Nanobody design against a bacterial S23 ribosomal protein

A largely helical surface that mixes aliphatic side chains with charged and polar ones poses two chemical problems at once: a binder has to cover the hydrocarbon, and it has to replace the water it strips from the polar groups. The site on this bacterial S23 ribosomal protein was such a surface.

Target sequence: MKQFSFEKLIVWQKSKKLAVNIYKVTKKFPNEERFGLMSQMRRSSISISSNIAEGSGRNSGKDKARFTEIAFASLMELVNQLIIAYDLEFITKSQYEETRIDIEEIGRMLNALRKSQLNL

Starting nanobody (VHH) sequence: AVQLQASGGGFVQPGGSLRLSCAASGFTDGLLVEGWFRQAPGKEREFVSAILNIDGSTYYADSVKGRFTISRDNSKNTVYLQMNSLRAEDTATYYCAANNDLSIEEDEYTYWGQGTQVTVSS

In silico complex, binder last:
Amino acid sequence: MKQFSFEKLIVWQKSKKLAVNIYKVTKKFPNEERFGLMSQMRRSSISISSNIAEGSGRNSGKDKARFTEIAFASLMELVNQLIIAYDLEFITKSQYEETRIDIEEIGRMLNALRKSQLNL
Amino acid sequence: AVQLQASGGGFVQPGGSLRLSCAASGFTDGLLVEGWFRQAPGKEREFVSAILNIDGSTYYADSVKGRFTISRDNSKNTVYLQMNSLRAEDTATYYCAANNDLSIEEDEYTYWGQGTQVTVSS
């Protein structure tokens, strides 16, 4: 099966894996968080890969970069939520540290991609 | 524009080693992925190896894992492919390539070098 262009992007592949991991990590959250932190973290994580995919469909580097910036903002929203989840003891130290490493890697990739799209 | 110059090919016996070089010139600041492909006569071009400029992460085709090593010298704007334990099946023209899109997929590479011949024969 032929891939769409965004499927070939390493940063999209990693952001998709991150989103799947967030669904796994949040599965054990207290039921009272189903429409709270659990829902918010899942939405933020999906937004990262979604905006990378949408940018891939844009024609100009400036327009692509706008969606890369939105993906980065969603990544920052997710790291904030991850810190809160850890402080509330909803996730283990191991889960927090592993996820944090993935987020930091994706952040560096998004910054590099944005600069390339803007020829900086 | 970016220009890529591949070099270092040659004749070698099975089990031998070669090091390929790919020098990049021009406006190289936006390059995010650099890599190597190869094409034997009558066959499709295939992925060999790639390296990401942001963190040095490396990727290898299964057929070359453990035998080939890709590396980058940032001061010389040059990517190397160290090829050890060469086999007859490694005989091909080797092309270096680069792109701006954080992809290792062949059709996402924007810049291509002219290639250097590697021949592994008794």
């Amino acid at each position: 099966m032929k891939q769409f262009s965004f499927e070939k992007l390493i940063v999209w592949q990693k952001s998709k894996k991150l989103a799947v991991n967030i669904y796994k990590v949040t599965k054990k959250f207290p039921n009272e968080e189903r429409f709270g932190l659990m829902s918010q973290m899942r939405r933020s994580s999906i937004s990262i890969s979604s905006n990378i995919a949408e940018g891939s469909g844009r024609n100009s580097g400036k327009d692509k970069a706008r969606f890369t910036e939105i993906a980065f903002a969603s990544l920052m929203e997710l790291v904030n939520q991850l810190i809160i989840a850890y402080d509330l003891e909803f996730i283990t130290k191991s889960q927090y540290e592993e996820t944090r490493i993935d987020i930091e890697e994706i952040g560096r990739m998004l910054n590099a991609l944005r600069k390339s799209q803007l020829n900086l | 524009a970016v220009q890529l110059q591949a070099s270092g090919g040659g004749f070698v016996q099975p089990g031998g080693s070669l090091r390929l070089s790919c020098a990049a010139s021009g406006f190289t600041d936006g390059l995010l992925v650099e890599g190597w492909f190869r094409q034997a006569p009558g066959k499709e071009r295939e992925f060999v190896s790639a390296i990401l400029n942001i963190d040095g992460s490396t990727y290898y085709a299964d057929s070359v894992k453990g035998r080939f090593t890709i590396s980058r010298d940032n001061s010389k704007n040059t990517v190397y492919l160290q090829m050890n334990s060469l086999r007859a099946e490694d005989t091909a023209t080797y092309y270096c390539a680069a792109n701006n899109d954080l992809s290792i997929e062949e059709d996402e590479y924007t810049y291509w070098g002219q290639g250097t011949q590697v021949t592994v024969s008794s």

Every structure and binding outcome described here was computed, not measured. Each round altered the best design so far, called the reference. Numbering runs sequentially along each chain and follows no antibody scheme, and residues belong to the binder unless marked as the target's.

Round 1 made the mutant L32->T, I104->W, and predicted binding was diminished. A CDR1 leucine became smaller and more polar, while a CDR3 isoleucine gave way to a bulky indole. Neither the starting design nor the variant could be placed reliably on the target, so no contact explained the loss.

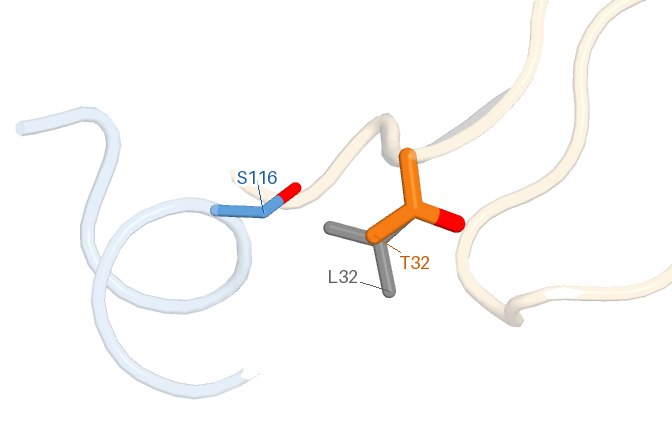
L32->T near target S116, with the old binder laid onto the new pose; in close-ups the old side chain is gray, the new one orange and target residues blue. Here and below, any dashes link polar atoms that lie close in one sampled model; a bond that most other predictions lack is treated as absent in the text.

Round 2 introduced L32->Y and N100->I, and the result was a decline in predicted binding. The pair put an aromatic ring in CDR1 and replaced a CDR3 amide with branched hydrocarbon. The binding mode stayed uncertain, and the cost could not be assigned to either change.

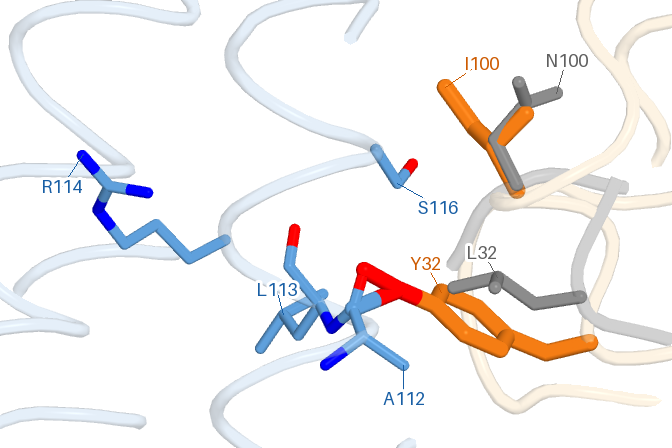
L32->Y and N100->I, with target A112, L113, R114 and S116.

In round 3, modeling suggested that Y59->H with S103->R left binding about where it was. CDR2 received a smaller, more polar ring and CDR3 a long cationic side chain. There was no dependable pose before or after, and the starting design remained the reference.

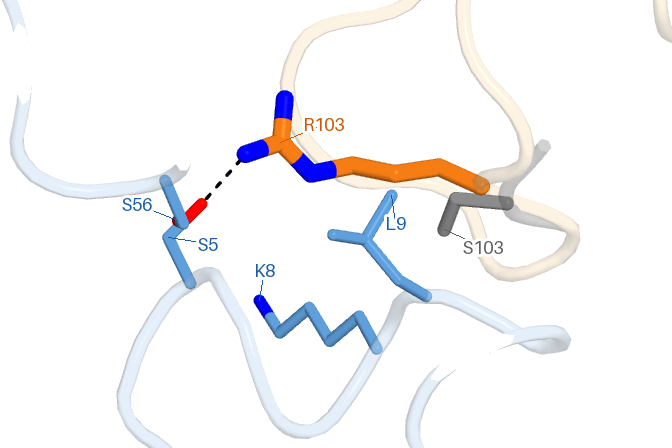
S103->R, with target S5, K8, L9 and S56.

Given L32->D and L102->Q in round 4, the binder was expected to bind worse. Two leucines, in CDR1 and CDR3, became an acid and an amide. Losing hydrophobic surface was a plausible cause, although no trustworthy complex was available to support that reading.

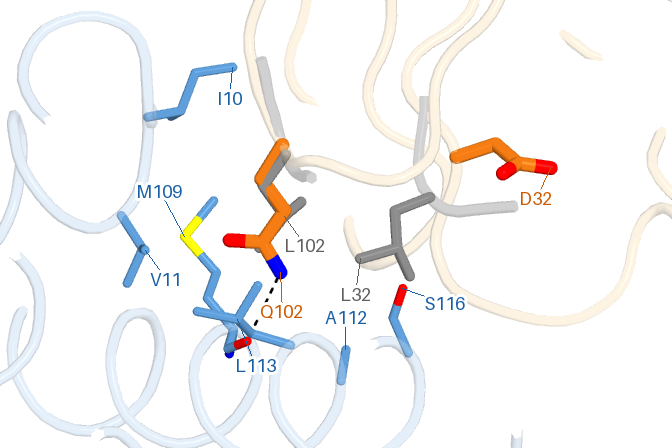
L102->Q and L32->D, with target I10, V11, M109, A112, L113 and S116.

Swapped into the reference in round 5, E105->D and D107->N impaired predicted binding. One CDR3 acid was shortened by a methylene and another was neutralized. The loop thus lost both reach and negative charge, but with its placement unresolved, neither loss could be tied to a target partner.

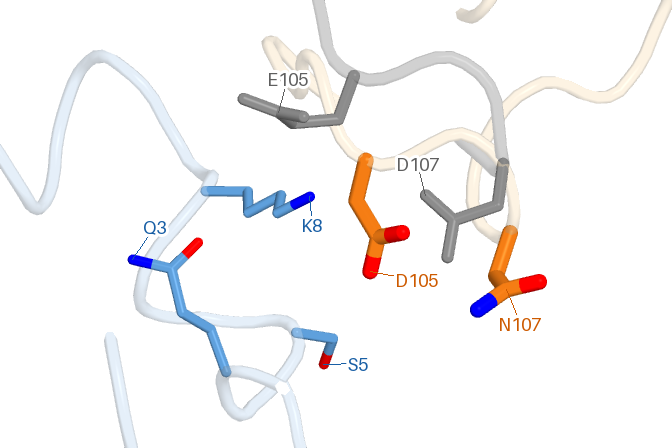
Binder E105->D and D107->N, with target Q3, S5 and K8.

Round 6 made the mutant F27->G, G30->T, and predicted binding was preserved. Unlike the starting design, this CDR1 variant had contacts that could be described. T30 lay against target N119 and hydrogen-bonded through its backbone to target S116, while G27 made no consistent contact. These contacts brought no net gain, and the changes were not kept.

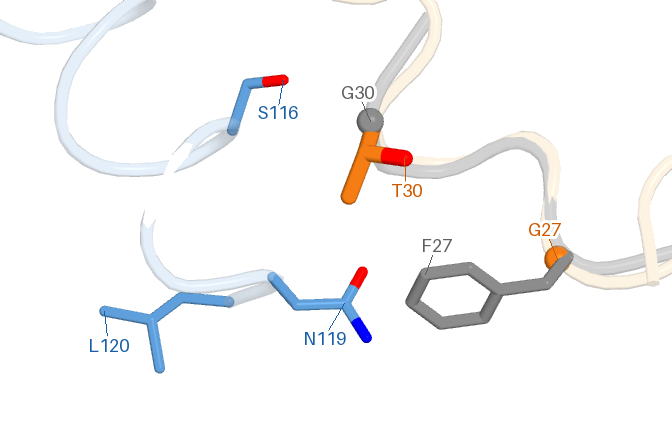
G30->T and F27->G, with target S116, N119 and L120.

Introducing Y59->N and I104->A in round 7 gave a decline in computed binding. Both changes removed bulk, an aromatic ring from CDR2 and most of an aliphatic side chain from CDR3. Neither design had a well-defined position on the target, so the reason remained open.

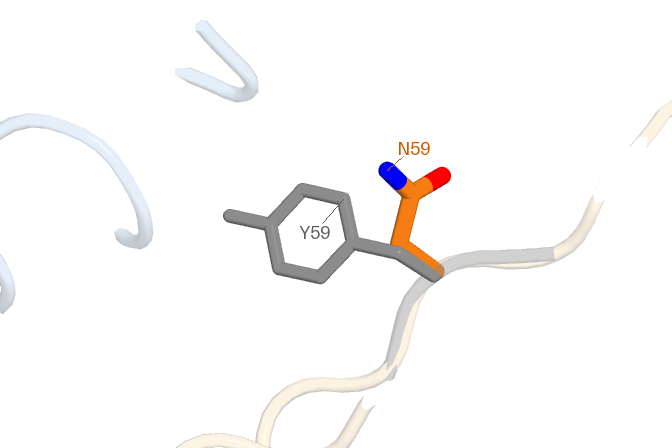
Y59->N, with the old binder laid onto the new pose and no target residue near enough to draw.

In round 8, the modeled complex suggested that G30->L with D101->N tightened binding. The binder now took a defined position, in which L30 of CDR1 packed against target N119 and N101 of CDR3 grazed target L9 and L113. Leucine offered a packing surface that glycine lacked and may have steadied the loop, while a neutral amide was probably easier than a carboxylate to hold near two leucines. Their contributions were not separated, and both were carried into the new reference.

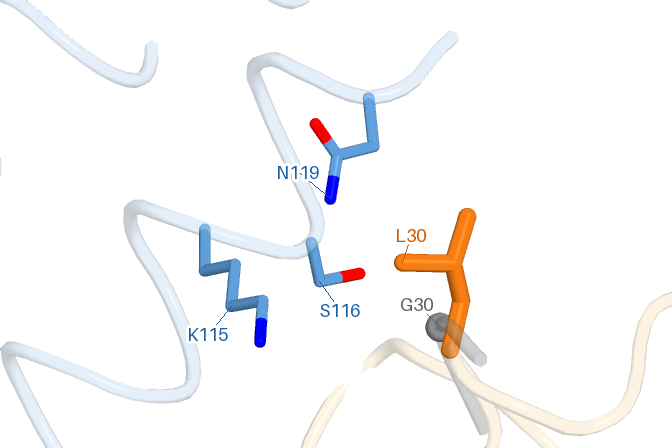
G30->L, with target K115, S116 and N119.

Given N101->G and E105->R in round 9, the binder was predicted to bind far worse. In the reference CDR3, N101 had lightly touched target L9 and L113, and E105 had rested against target K8. The variant no longer had a reliable pose. Placing arginine beside a lysine probably introduced repulsion, and glycine may also have made the loop too flexible.

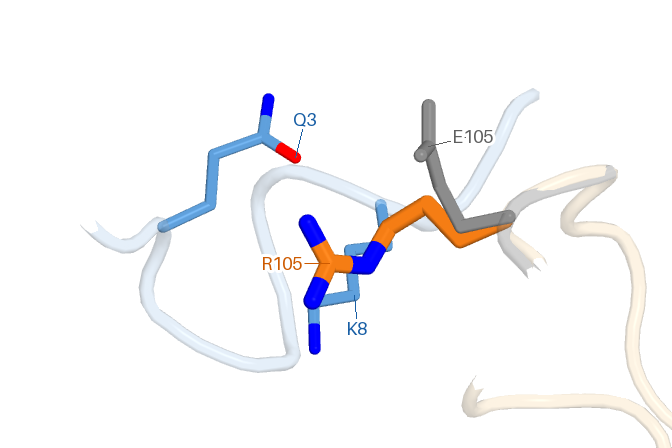
Binder E105->R, with the variant laid onto the earlier pose beside target Q3 and K8.

Swapped into the reference in round 10, L32->W and I54->M severely impaired predicted binding. L32 in CDR1 had sat against target A112 and S116, and I54 in CDR2 against target M109, but the variant could not be positioned with confidence. Small helix residues such as alanine and serine let a partner approach closely, so an indole may have been too large for the space leucine filled. The more flexible methionine could have shared the blame.

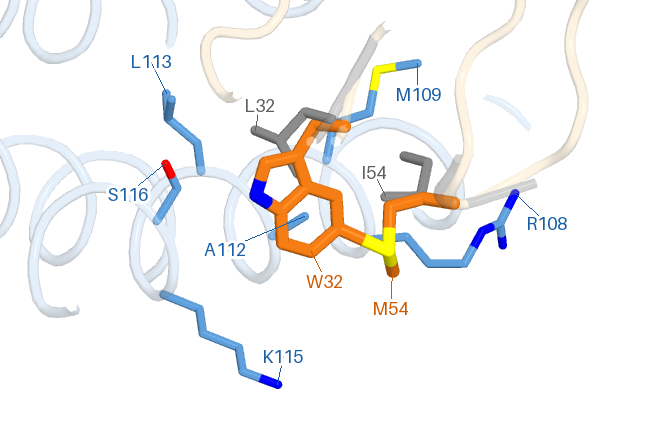
L32->W and I54->M, with the variant laid onto the earlier pose beside target R108, M109, A112, L113, K115 and S116.

Round 11 made the mutant L30->S, N100->R, and computed binding was essentially preserved. Position 30 traded leucine's contact with target N119 for a serine contact with target S116. In CDR3, R100 kept the hydrogen bond that the N100 backbone had made to target S116, an interaction that needs no particular side chain. The changes may each have been neutral or may have offset one another, and the reference stood.

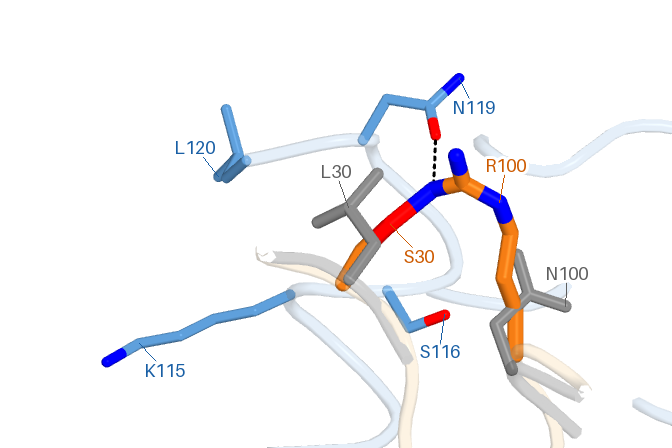
L30->S and N100->R, with target K115, S116, N119 and L120.

Round 12 introduced I54->V and N100->R, which brought an improvement in predicted binding. Where I54 had touched only target M109, the smaller V54 packed against target R108, M109 and A112, and L32 gained a contact with target L113, suggesting a closer seat on the helix. R100 retained its backbone bond to target S116 and added side-chain hydrogen bonds to that residue's backbone and hydroxyl and to target N119.

A guanidinium group carries several donors and suits such a cluster of acceptors. The same arginine had not made those extra bonds in round 11, so they may have depended on V54, on keeping L30, or on both. The double change became the reference.

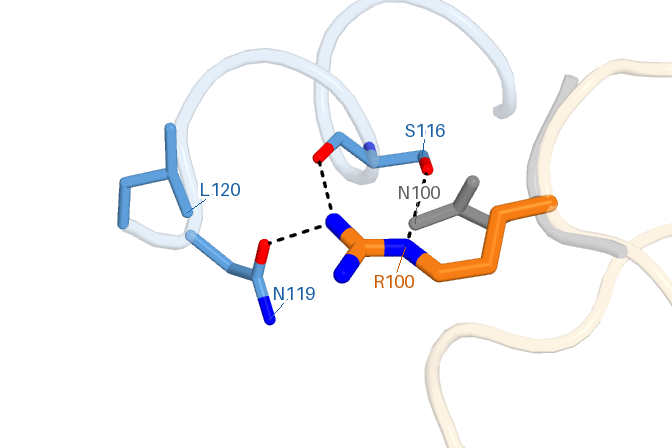
N100->R, with target S116, N119 and L120.

In round 13, the modeled complex indicated that L102->F with I104->V loosened binding. L102 in CDR3 had formed a main-chain hydrogen bond with the backbone of target I10 and packed against target V11 and M109. F102 kept the bond and the target M109 contact but exchanged target V11 for A112 and L113. Position 104 only brushed target I10 in either form. The flat ring perhaps fitted less well than branched leucine, despite reaching new neighbors.

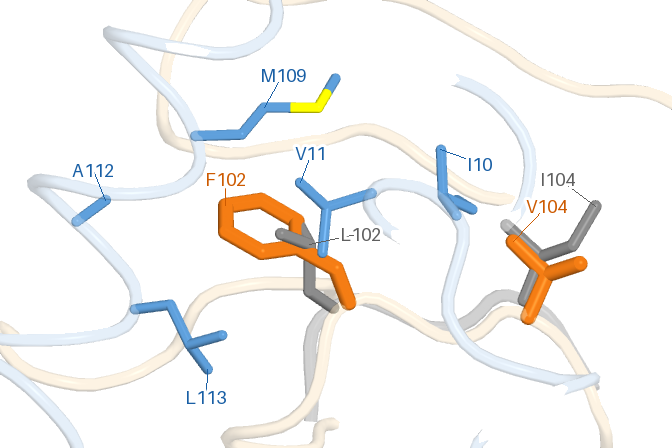
L102->F and I104->V, with target I10, V11, M109, A112 and L113.

With L52->I and S103->Q in round 14, the binder was expected to bind much more weakly. L52 in CDR2 had packed against target I10, while S103 in CDR3 had lain against target K8 and hydrogen-bonded to its backbone. No dependable pose survived the pair. Glutamine was probably too long to reproduce serine's close-range bond, and isoleucine's branch near the main chain may have disturbed the packing.

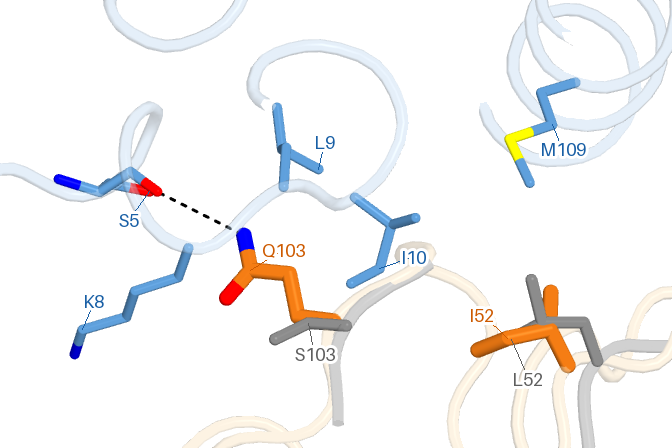
S103->Q and L52->I, with target S5, K8, L9, I10 and M109.

Placed in the reference in round 15, L30->S and N101->G impaired modeled binding. S30 gave up leucine's contact with target N119, instead touching target S116 and bonding to it through the binder backbone. G101 lost a marginal contact with target L9. R100, though unchanged, lost both of its side-chain bonds to target S116, which suggested that L30, N101 or both helped to hold the arginine in place.

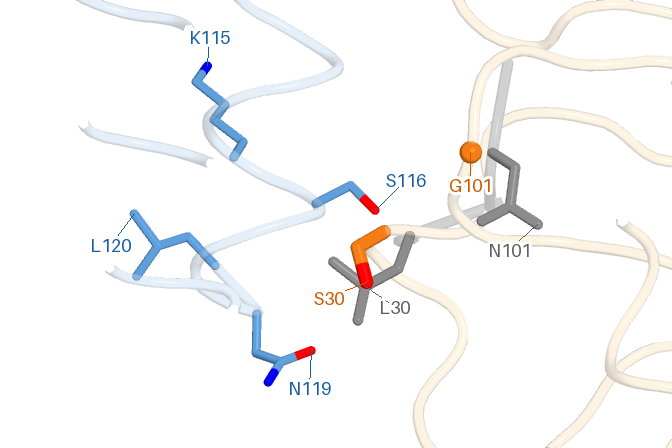
L30->S and N101->G, with target K115, S116, N119 and L120.

Round 16 made the mutant L30->V, L102->Y, and predicted binding was greatly diminished. V30 still met target N119 and added a bond from its backbone to target S116. Y102 kept the backbone pairing with target I10 and the contact with target M109, but lost target V11. Elsewhere, V54 came away from target A112 and R100 lost its side-chain bond to the target S116 hydroxyl. As in round 13, a ring at position 102 may have fitted poorly, here perhaps shifting neighboring contacts, though V30 could also have contributed.

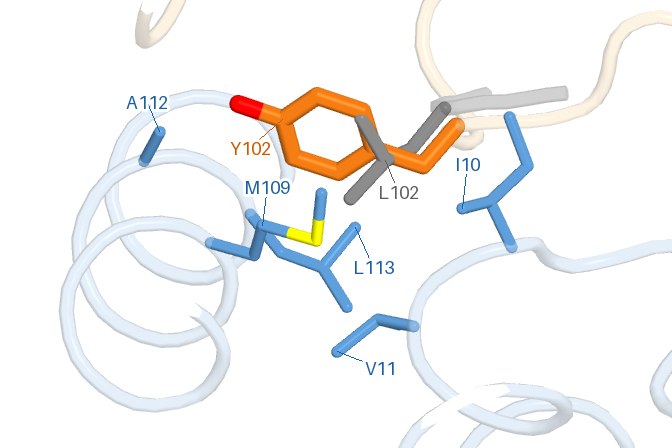
L102->Y, with target I10, V11, M109, A112 and L113.

In round 17, the modeled complex suggested that N53->L with Y109->F tightened binding. Neither position 53 in CDR2 nor position 109 in CDR3 touched the target consistently, before or after, and R100 lost the bond from its own backbone to target S116. The contacts therefore did not explain the gain, though the less polar side chains might have influenced loop shape. Both changes entered the reference.

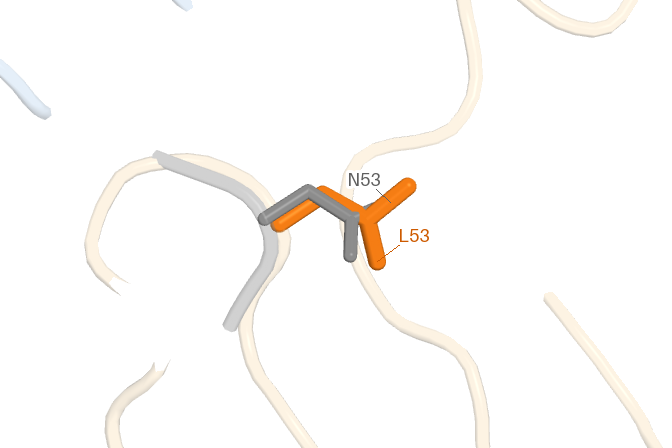
N53->L, with no target residue near enough to draw.

Given D107->S and E108->K in round 18, the binder was predicted to bind far worse. Both CDR3 acids had formed salt bridges with target K8, and E108 had also packed against it. S107 made no lasting contact, while K108 hydrogen-bonded to target S5 instead. R100 regained its backbone bond to target S116, and V54 lost target A112. The likeliest cause was the removal of both salt bridges, compounded by a new positive charge near the target lysine.

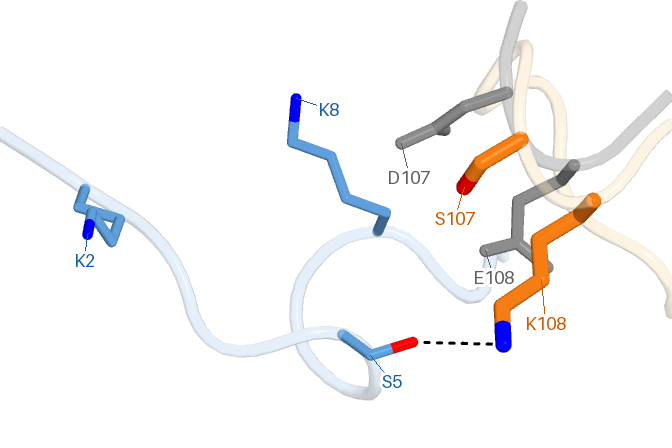
E108->K and D107->S, with target K2, S5 and K8.

The best design overall came from round 17 and carried G30->L, N53->L, I54->V, N100->R, D101->N and Y109->F. Its predicted binding was far better than that of the starting design, and its interface was modeled with moderate confidence.

Final sequence: AVQLQASGGGFVQPGGSLRLSCAASGFTDLLLVEGWFRQAPGKEREFVSAILLVDGSTYYADSVKGRFTISRDNSKNTVYLQMNSLRAEDTATYYCAANRNLSIEEDEFTYWGQGTQVTVSS

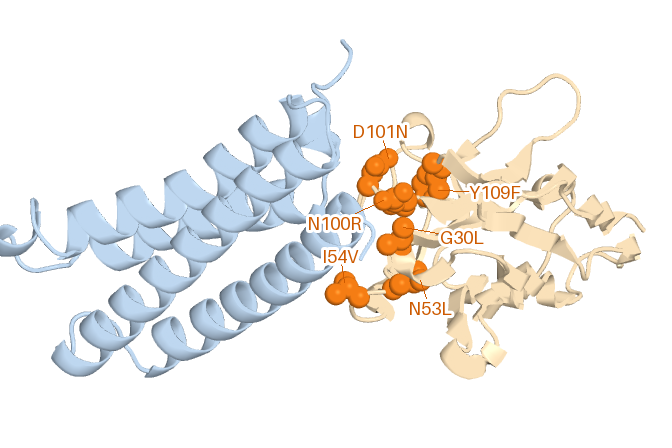
The whole final complex, with the target pale blue, the binder pale orange and side chains that differ from the start as orange spheres.

The predictions favored a binder with an aliphatic center flanked by polar contacts, although changes always came in pairs and preferences at single positions remained inferences. In the center, L32 covered target A112, L113 and S116, V54 lay on target R108, M109 and A112, and L52 and Y59 met target I10. L102 packed against target V11 and M109 while pairing its backbone with that of target I10. Modest, branched hydrocarbon appeared to suit positions 32, 54 and 102.

On one flank, the predictions favored leucine at 30, which in the final model packed against target N119 and bonded through its backbone to target S116, together with arginine at 100 to donate hydrogen bonds to the same two residues. On the other, they favored a small hydroxyl at 103 for the backbone of target K8 and acids at binder positions 105, 107 and 108 around that lysine. Binder D55 sat close to target E105, a possible repulsion that was never tested.

The changes to avoid, as far as the predictions went, were aromatic or polar replacements for L32 and L102, glycine at 101, the pairing of isoleucine at 52 with glutamine at 103, and neutralizing or reversing the negative charge that faced target K8.